Fitting a minibinder to a nuclear transport factor 2 family protein

A glutamate near the start of the target's chain meets the starting binder in two ways, taking a hydrogen bond from a serine while a leucine lies against it. The target is a nuclear transport factor 2 family protein from Eubacteriales, and the binder is a helical minibinder of 90 residues. All structures and outcomes here are model predictions, and none comes from an experiment.

Target sequence: MEKKIEEIIREFFQAYERGDLVGMYACLTTDFQRRVPLNYFRINDRYKQEIGLLKSVGTISISSDYKTACADVEVTVNNKDTIMGLALEKDFGEWRILPESVFN

Starting binder: NYSKRLRRAIVRVMKVTLDQLKILYSDIKFKDKKEKKKAKKLLKDFKKEYKKLKKSADKDDDEKFQQRLIVAKIIASELFFLLMQILAEN

In silico complex, binder last:
């Protein structure tokens, strides 16, 4: 379970690193995908903000009902390391990242 | 390189995108027959490329999947911008 959460986080940041907006979007919650169509996501400057390069996935905390999770991730932005807290939820048996925990 | 899980997720994203573009196309009142024909052709082409993309996701050939995805993204973007331009003119 924690390995699947780590896997989706790594896939998201790998897509980000290669500039792959479709890959990033596919890692986000289905509720977000319903509200924000792919083509809006691809052109809106809000989703082009600098997130940072993933350095490590730290502590993963899973809710007692196994439907939500939090992950501490270390990212590097301009050679400065910082910790960001990711929120995740389980959509149709698959973990997805809540965009509000990534984009301001 | 996409994992098999991510390829399947992308196919689902493209299916949702296709369905949204079908709805938008059906809701637009086209004033220009040439524009309607262009939009209809793009929608038909996107549906065709979606089917190819979905088929390639089941095979362990990430290079082919990525090539299909590039084509699908281009058609979807072109159709989206055409429909949004027409909607803004109305």
């Amino acid at each position: 379970m924690e390995k699947k959460i780590e896997e989706i986080i790594r896939e998201f940041f790998q897509a980000y690193e290669r500039g792959d907006l479709v890959g990033m979007y596919a890692c986000l919650t289905t509720d977000f995908q319903r509200r924000v169509p792919l083509n809006y996501f691809r052109i809106n400057d809000r989703y082009k903000q600098e997130i940072g390069l993933l350095k490590s996935v730290g502590t993963i905390s899973i809710s007692s009902d196994y439907k939500t999770a939090c992950a501490d991730v270390e990212v590097t932005v301009n050679n400065k390391d910082t910790i960001m807290g990711l929120a995740l939820e389980k959509d149709f048996g698959e973990w997805r990242i809540l965009p509000e925990s990534v984009f301001n | 390189n996409y994992s098999k899980r991510l390829r399947r997720a992308i196919v689902r994203v493209m299916k949702v995108t296709l369905d949204q573009l079908k709805i938008l196309y059906s809701d637009i009142k086209f004033k220009d027959k040439k524009e309607k024909k262009k939009a209809k052709k793009l929608l038909k082409d996107f549906k065709k490329e979606y089917k190819k993309l979905k088929k390639s996701a089941d095979k362990d050939d990430d290079e082919k999947f990525q090539q299909r995805l590039i084509v699908a993204k281009i058609i979807a973007s072109e159709l989206f911008f055409l429909l949004m331009q027409i909607l803004a003119e109305n």

The binder's opening loop hydrogen-bonds to target D20 and to that glutamate, E11. Helix 1 runs from a charged patch (target E7, E11, E94 and R96) to a largely hydrophobic one (V22, Y25, A26 and L38), while helix 3 meets target V22, N39, R42 and I43. Each trial mutates the best design so far, called the template, and is compared with it. Mutations are always in the binder.

Trial 1 makes A9R and E35D. A9, on helix 1, only grazes target A26 and R96, and E35, on helix 2, has no lasting contact. Computed binding goes down, so the template stays. R9 forms salt bridges with target E11 and E94, but it also sits near the positive R96, and binder L6 loses E11. These costs may outweigh the bridges, though the effect of E35D cannot be separated.

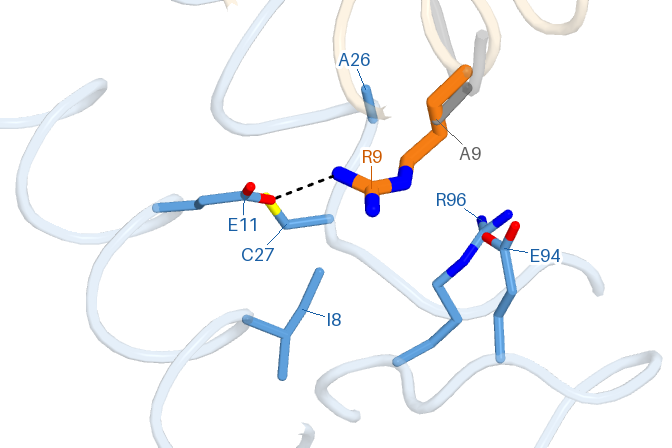
A9R near target E11, A26, E94 and R96, with the old side chain gray, the new one orange and target residues blue. The close-ups each come from a single predicted structure, whose polar contacts are dashed; only those that persist from model to model count as bonds in the text.

Trial 2 makes L69N and F80Q on helix 3, where L69 brushes target V22 and F80 rests against N39. Computed binding goes down sharply, and the variant cannot be placed reliably on the target. Making two hydrophobic side chains polar may weaken the packing of this helix, but either mutation could be responsible.

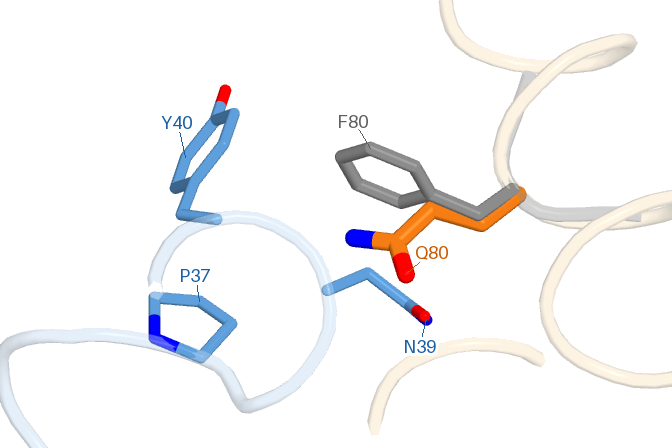
F80Q, overlaid on the template's pose, near target P37, N39 and Y40.

Trial 3 is Q20N, at a helix 1 glutamine that lightly touches target Q33, R34 and P37. Computed binding goes down. N20 keeps only a faint contact with P37, suggesting that the shorter amide lacks reach. Elsewhere, binder S77 gains a hydrogen bond to target R42, and binder R5 loses its salt bridge to E7.

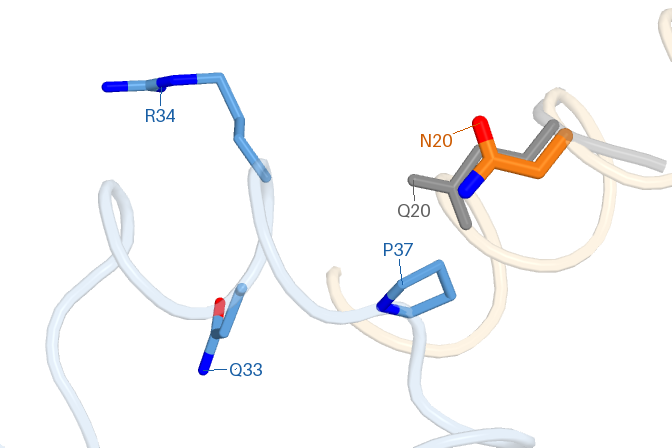
Q20N beside target Q33, R34 and P37.

Trial 4, I23S, changes a helix 1 residue with no persistent target contact. Computed binding holds about level, and the template is retained. Serine finds no partner either, which probably explains the tolerance.

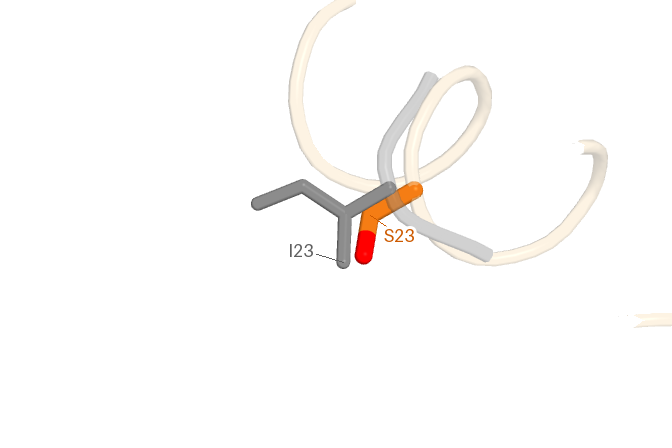
I23S, with no target residue close enough to draw.

Trial 5 is K73R on helix 3, where the lysine lies against target V22 and R42. With this swap, computed binding goes down. R73 keeps both contacts but brings its charge close to R42, so repulsion is a likely cause. Even a mutation that preserves charge can move it somewhere less comfortable.

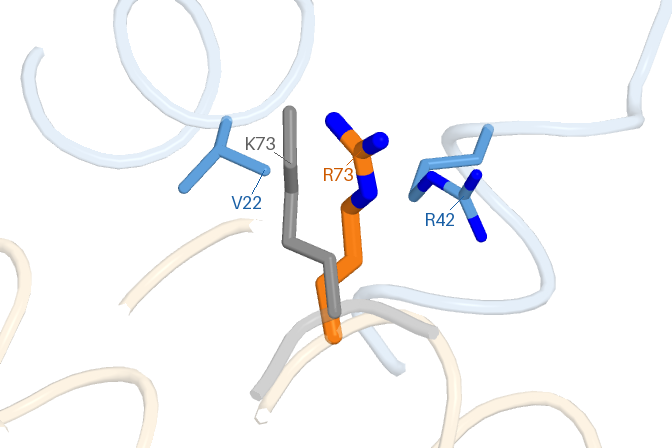
K73R beside target V22 and R42.

Trial 6 pairs R5S with A9R. R5, on helix 1, forms a salt bridge with target E7 and leans on E94, while A9 skims A26 and R96. Computed binding is essentially unchanged, and neither mutation is kept. S5 only grazes target E11, R9 bridges to it, and binder L6 again loses it. The new salt bridge may roughly repay the lost one.

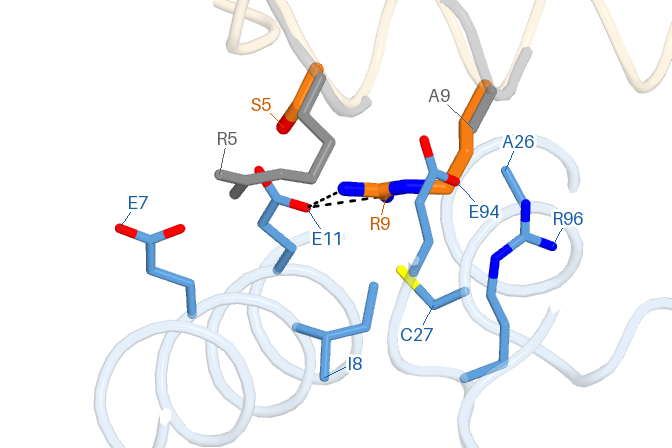
R5S and A9R near target E7, E11, A26, E94 and R96.

Trial 7 makes L6M and L83F. L6, on helix 1, lies against target E11, and L83, on helix 3, has no stable contact. Computed binding goes up, and both mutations enter the template. M6 keeps E11 and adds target G23 and C27, while binder S77 gains a hydrogen bond to target R42. Since F83 stays out of contact, methionine's longer, flexible side chain is the likelier contributor, although it is not tested alone.

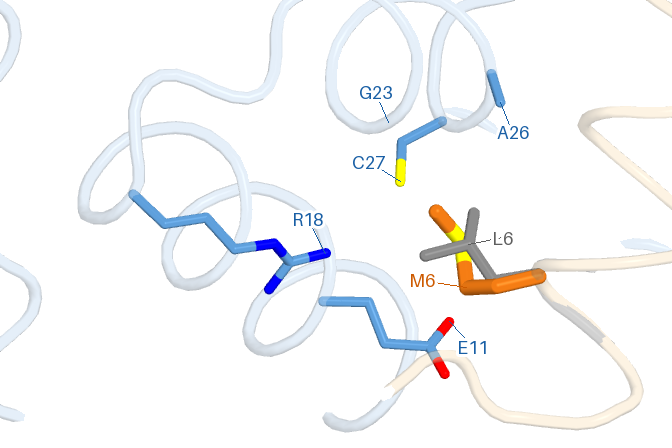
L6M among target E11, R18, G23, A26 and C27.

Trial 8 makes I10P and M14S on helix 1, where I10 touches target V22 and M14 touches L38. Computed binding falls a long way, leaving no dependable model of the complex. Proline lacks the backbone hydrogen that a helix needs, and serine offers little hydrophobic surface, so both could contribute.

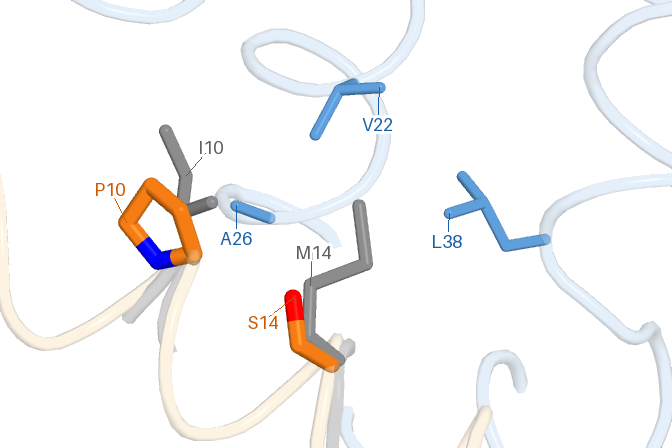
I10P and M14S, overlaid on the template's pose, near target V22, A26 and L38.

Trial 9 combines S3N and R5Y. S3, in the opening loop, hydrogen-bonds to target E11, and R5 now bridges to both E7 and E11. Computed binding goes far down, and the binder's placement becomes uncertain. Disturbing two partners of E11 together may be too much, or the bulky tyrosine may fit poorly.

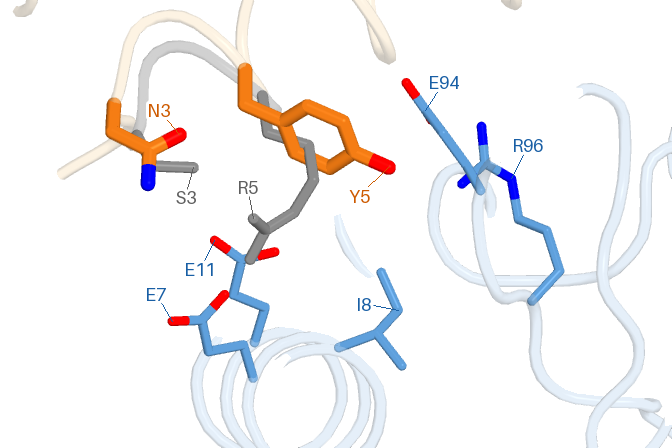
S3N and R5Y, overlaid on the template's pose, near target E7, E11 and E94.

Trial 10 makes V13H and Q20I on helix 1. V13 nestles among target Y25, A26 and L38, and Q20 rests on P37. The result is a large drop in computed binding, with no trustworthy arrangement to inspect. A larger, polar histidine plausibly suits the valine's hydrophobic niche poorly, but Q20I may share the blame.

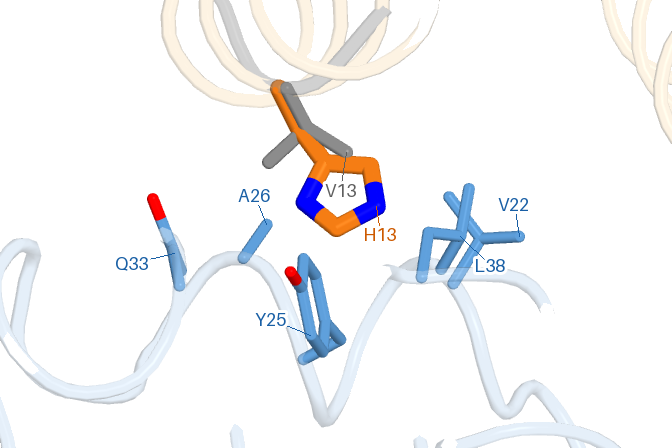
V13H, overlaid on the template's pose, among target V22, Y25, A26 and L38.

Trial 11 is A76N, at a helix 3 alanine that just reaches target N39. Computed binding goes up, making this the new template. N76 hydrogen-bonds to N39, a natural pairing because each amide can both donate and accept. The bond apparently outweighs the packing lost between binder M14 and target L38, and between binder K73 and target R42.

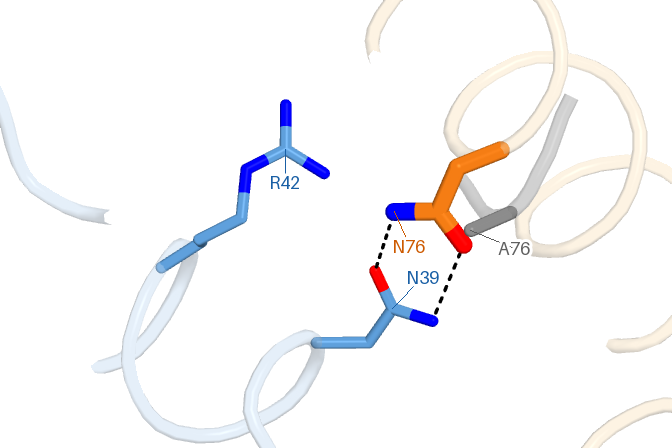
A76N beside target N39 and R42.

Trial 12 makes Y2D and R5E. Y2, in the loop, lies against target D20 and hydrogen-bonds to it, while R5 pairs with E7 and E11. Computed binding goes down steeply, and no clear binding mode emerges. Both mutations put negative charge beside acidic target residues, so repulsion is a reasonable inference.

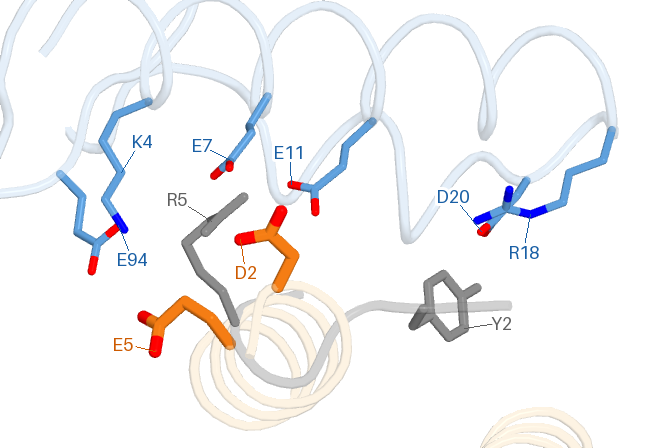
Y2D and R5E, overlaid on the template's pose, near target E7, E11, D20 and E94.

Trial 13 combines R5H and T17G. R5 bridges to target E7 and E11, and T17, on helix 1, brushes L38 and N39. Computed binding drops heavily. H5 touches E11 without the salt bridges, and G17 has no lasting contact. Binder V13 loses target L38, binder S77 loses its bond to R42, and the contacts of binder F80 and F81 shift. Either the lost charge or a helix loosened by glycine could be the cause.

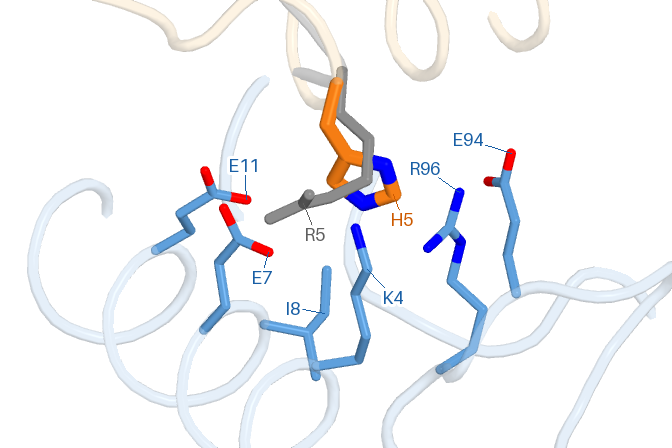
R5H near target E7, E11, E94 and R96.

Trial 14 makes Q20F and F80Q. Q20 touches target P37, and F80 now covers both N39 and I43. Computed binding goes down by a wide margin. F20 still meets P37, while Q80 keeps N39 but not I43. Both trials containing F80Q fare badly, which suggests that the ring matters, although neither isolates it.

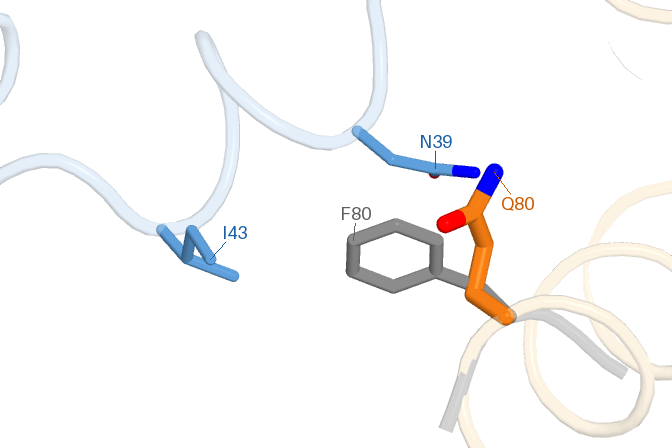
F80Q beside target N39 and I43.

Trial 15 makes R5H alone, replacing the arginine that pairs with target E7 and E11. Computed binding hardly moves, and the template keeps R5. H5 lies against target E94 and hydrogen-bonds to R96, perhaps compensating for the salt bridges. This points to T17G as the damaging mutation in trial 13, at least alongside H5. A residue with little target contact may still matter through the helix it supports.

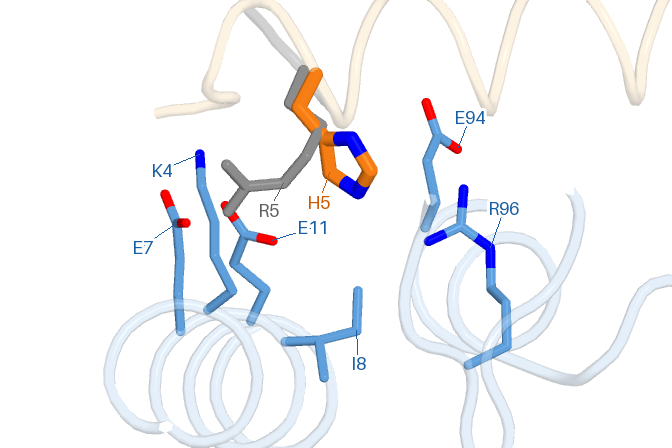
R5H among target K4, E7, E11, E94 and R96.

Trial 16, N76K, replaces the asparagine that hydrogen-bonds to target N39. Computed binding plunges, and the complex is no longer predicted with confidence. Lysine gives up the amide pairing and probably brings a long, positive side chain too near target R42.

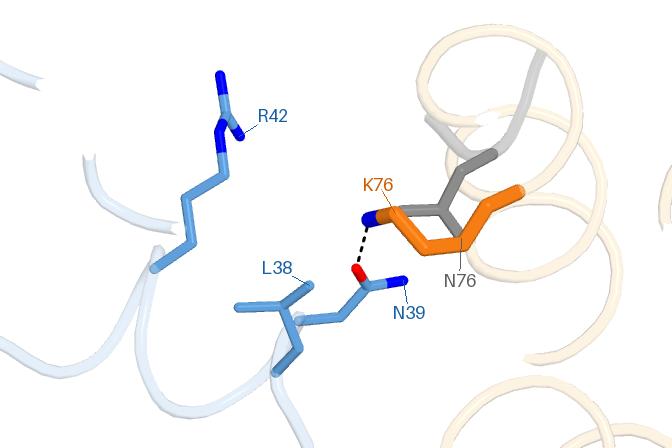
N76K near target L38, N39 and R42.

Trial 17 makes Q20I and F80L, where Q20 meets target P37 and F80 meets N39 and I43. Computed binding goes down. I20 retains P37, while L80 holds only N39. Leucine is hydrophobic but may be too small to stand in for phenylalanine, though the loss of Q20 could also count.

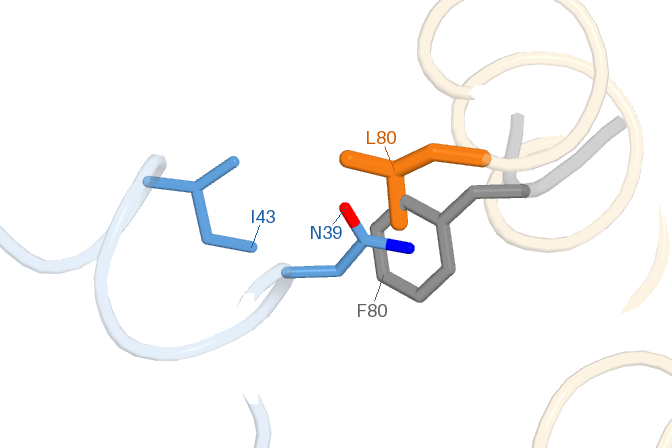
F80L beside target N39 and I43.

Trial 18 combines L42K and N76A. Binder L42, on helix 2, has no regular target contact, and N76 bonds to target N39. Computed binding goes down here too. K42 stays out of contact, and A76 only skims N39. Elsewhere, binder Q20 gains a hydrogen bond to the backbone of target Q33, but V13 loses target L38, F80 loses I43, and K73 nears the like charge of R42. Together with trial 11, this supports a role for the N76 hydrogen bond, without clearing L42K.

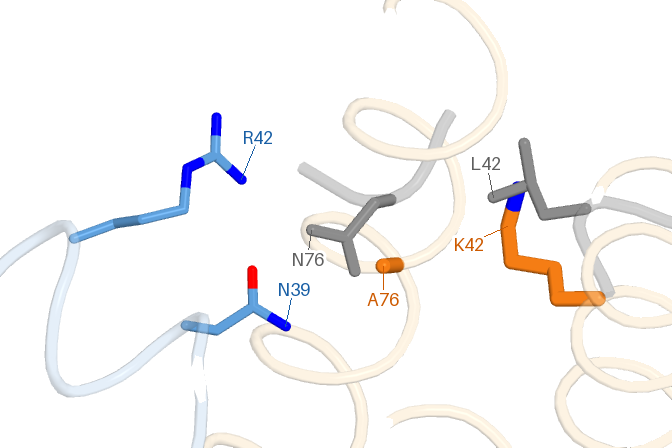
N76A and L42K, with target N39 and R42.

Trial 19 makes A9R and S77E. A9 lightly touches target A26 and R96, and S77, on helix 3, hydrogen-bonds to R42. Computed binding goes up, and both mutations are kept. R9 bridges to target E11 and E94 and lies against I8, A26 and the like-charged R96. E77 rests against target R42, an opposite charge, though no salt bridge is modelled. Binder R5 gives up E11, and M6 gives up G23. A9R has now accompanied a fall, no change and a rise, so it cannot simply take the credit. The difference may come from E77, or from M6 keeping the E11 contact that L6 loses beside R9.

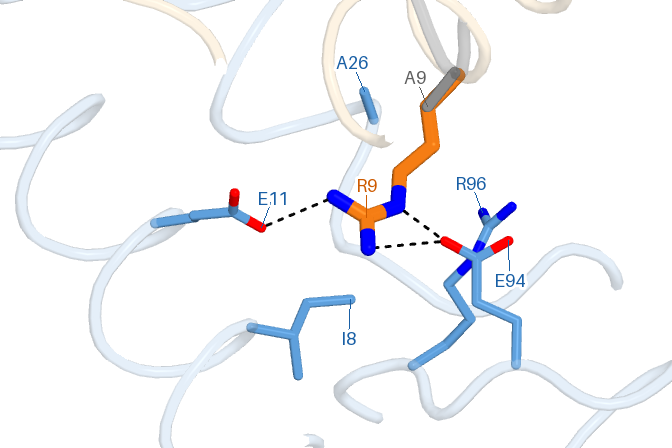
A9R among target I8, E11, A26, E94 and R96.

The best design overall is that of trial 19, carrying L6M, A9R, A76N, S77E and L83F. Its computed binding is far above that of the starting binder, and its interface is predicted with confidence.

Final binder: NYSKRMRRRIVRVMKVTLDQLKILYSDIKFKDKKEKKKAKKLLKDFKKEYKKLKKSADKDDDEKFQQRLIVAKIINEELFFLFMQILAEN

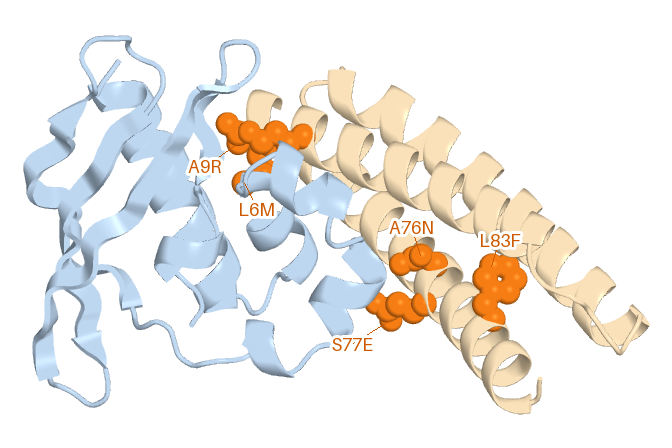
The final complex, with the target pale blue, the binder pale orange and the side chains that differ from the start as orange spheres.

Against this target, the predictions favor hydrogen-bonding side chains at binder positions 2 and 3, facing target D20 and E11, followed by a flexible methionine at 6 that reaches C27. Position 5 accepts arginine or histidine. Arginine at 9 can bridge target E11 and E94, but accompanies a gain only alongside M6, N76 and E77. Further along helix 1, the favored design keeps hydrophobic I10 and V13 on target V22, Y25, A26 and L38, and a glutamine at 20 that reaches P37. On helix 3, the clearest preferences are asparagine at 76, facing target N39, and lysine over arginine at 73. Phenylalanine at 80 and glutamate at 77 are supported only by paired mutations.

The predictions argue against bringing positive charge closer to target R42, shortening the side chain at 20, and putting glycine at 17. Less directly, they also discourage proline within helix 1, acidic residues at 2 and 5, and polar replacements at 13 and 80.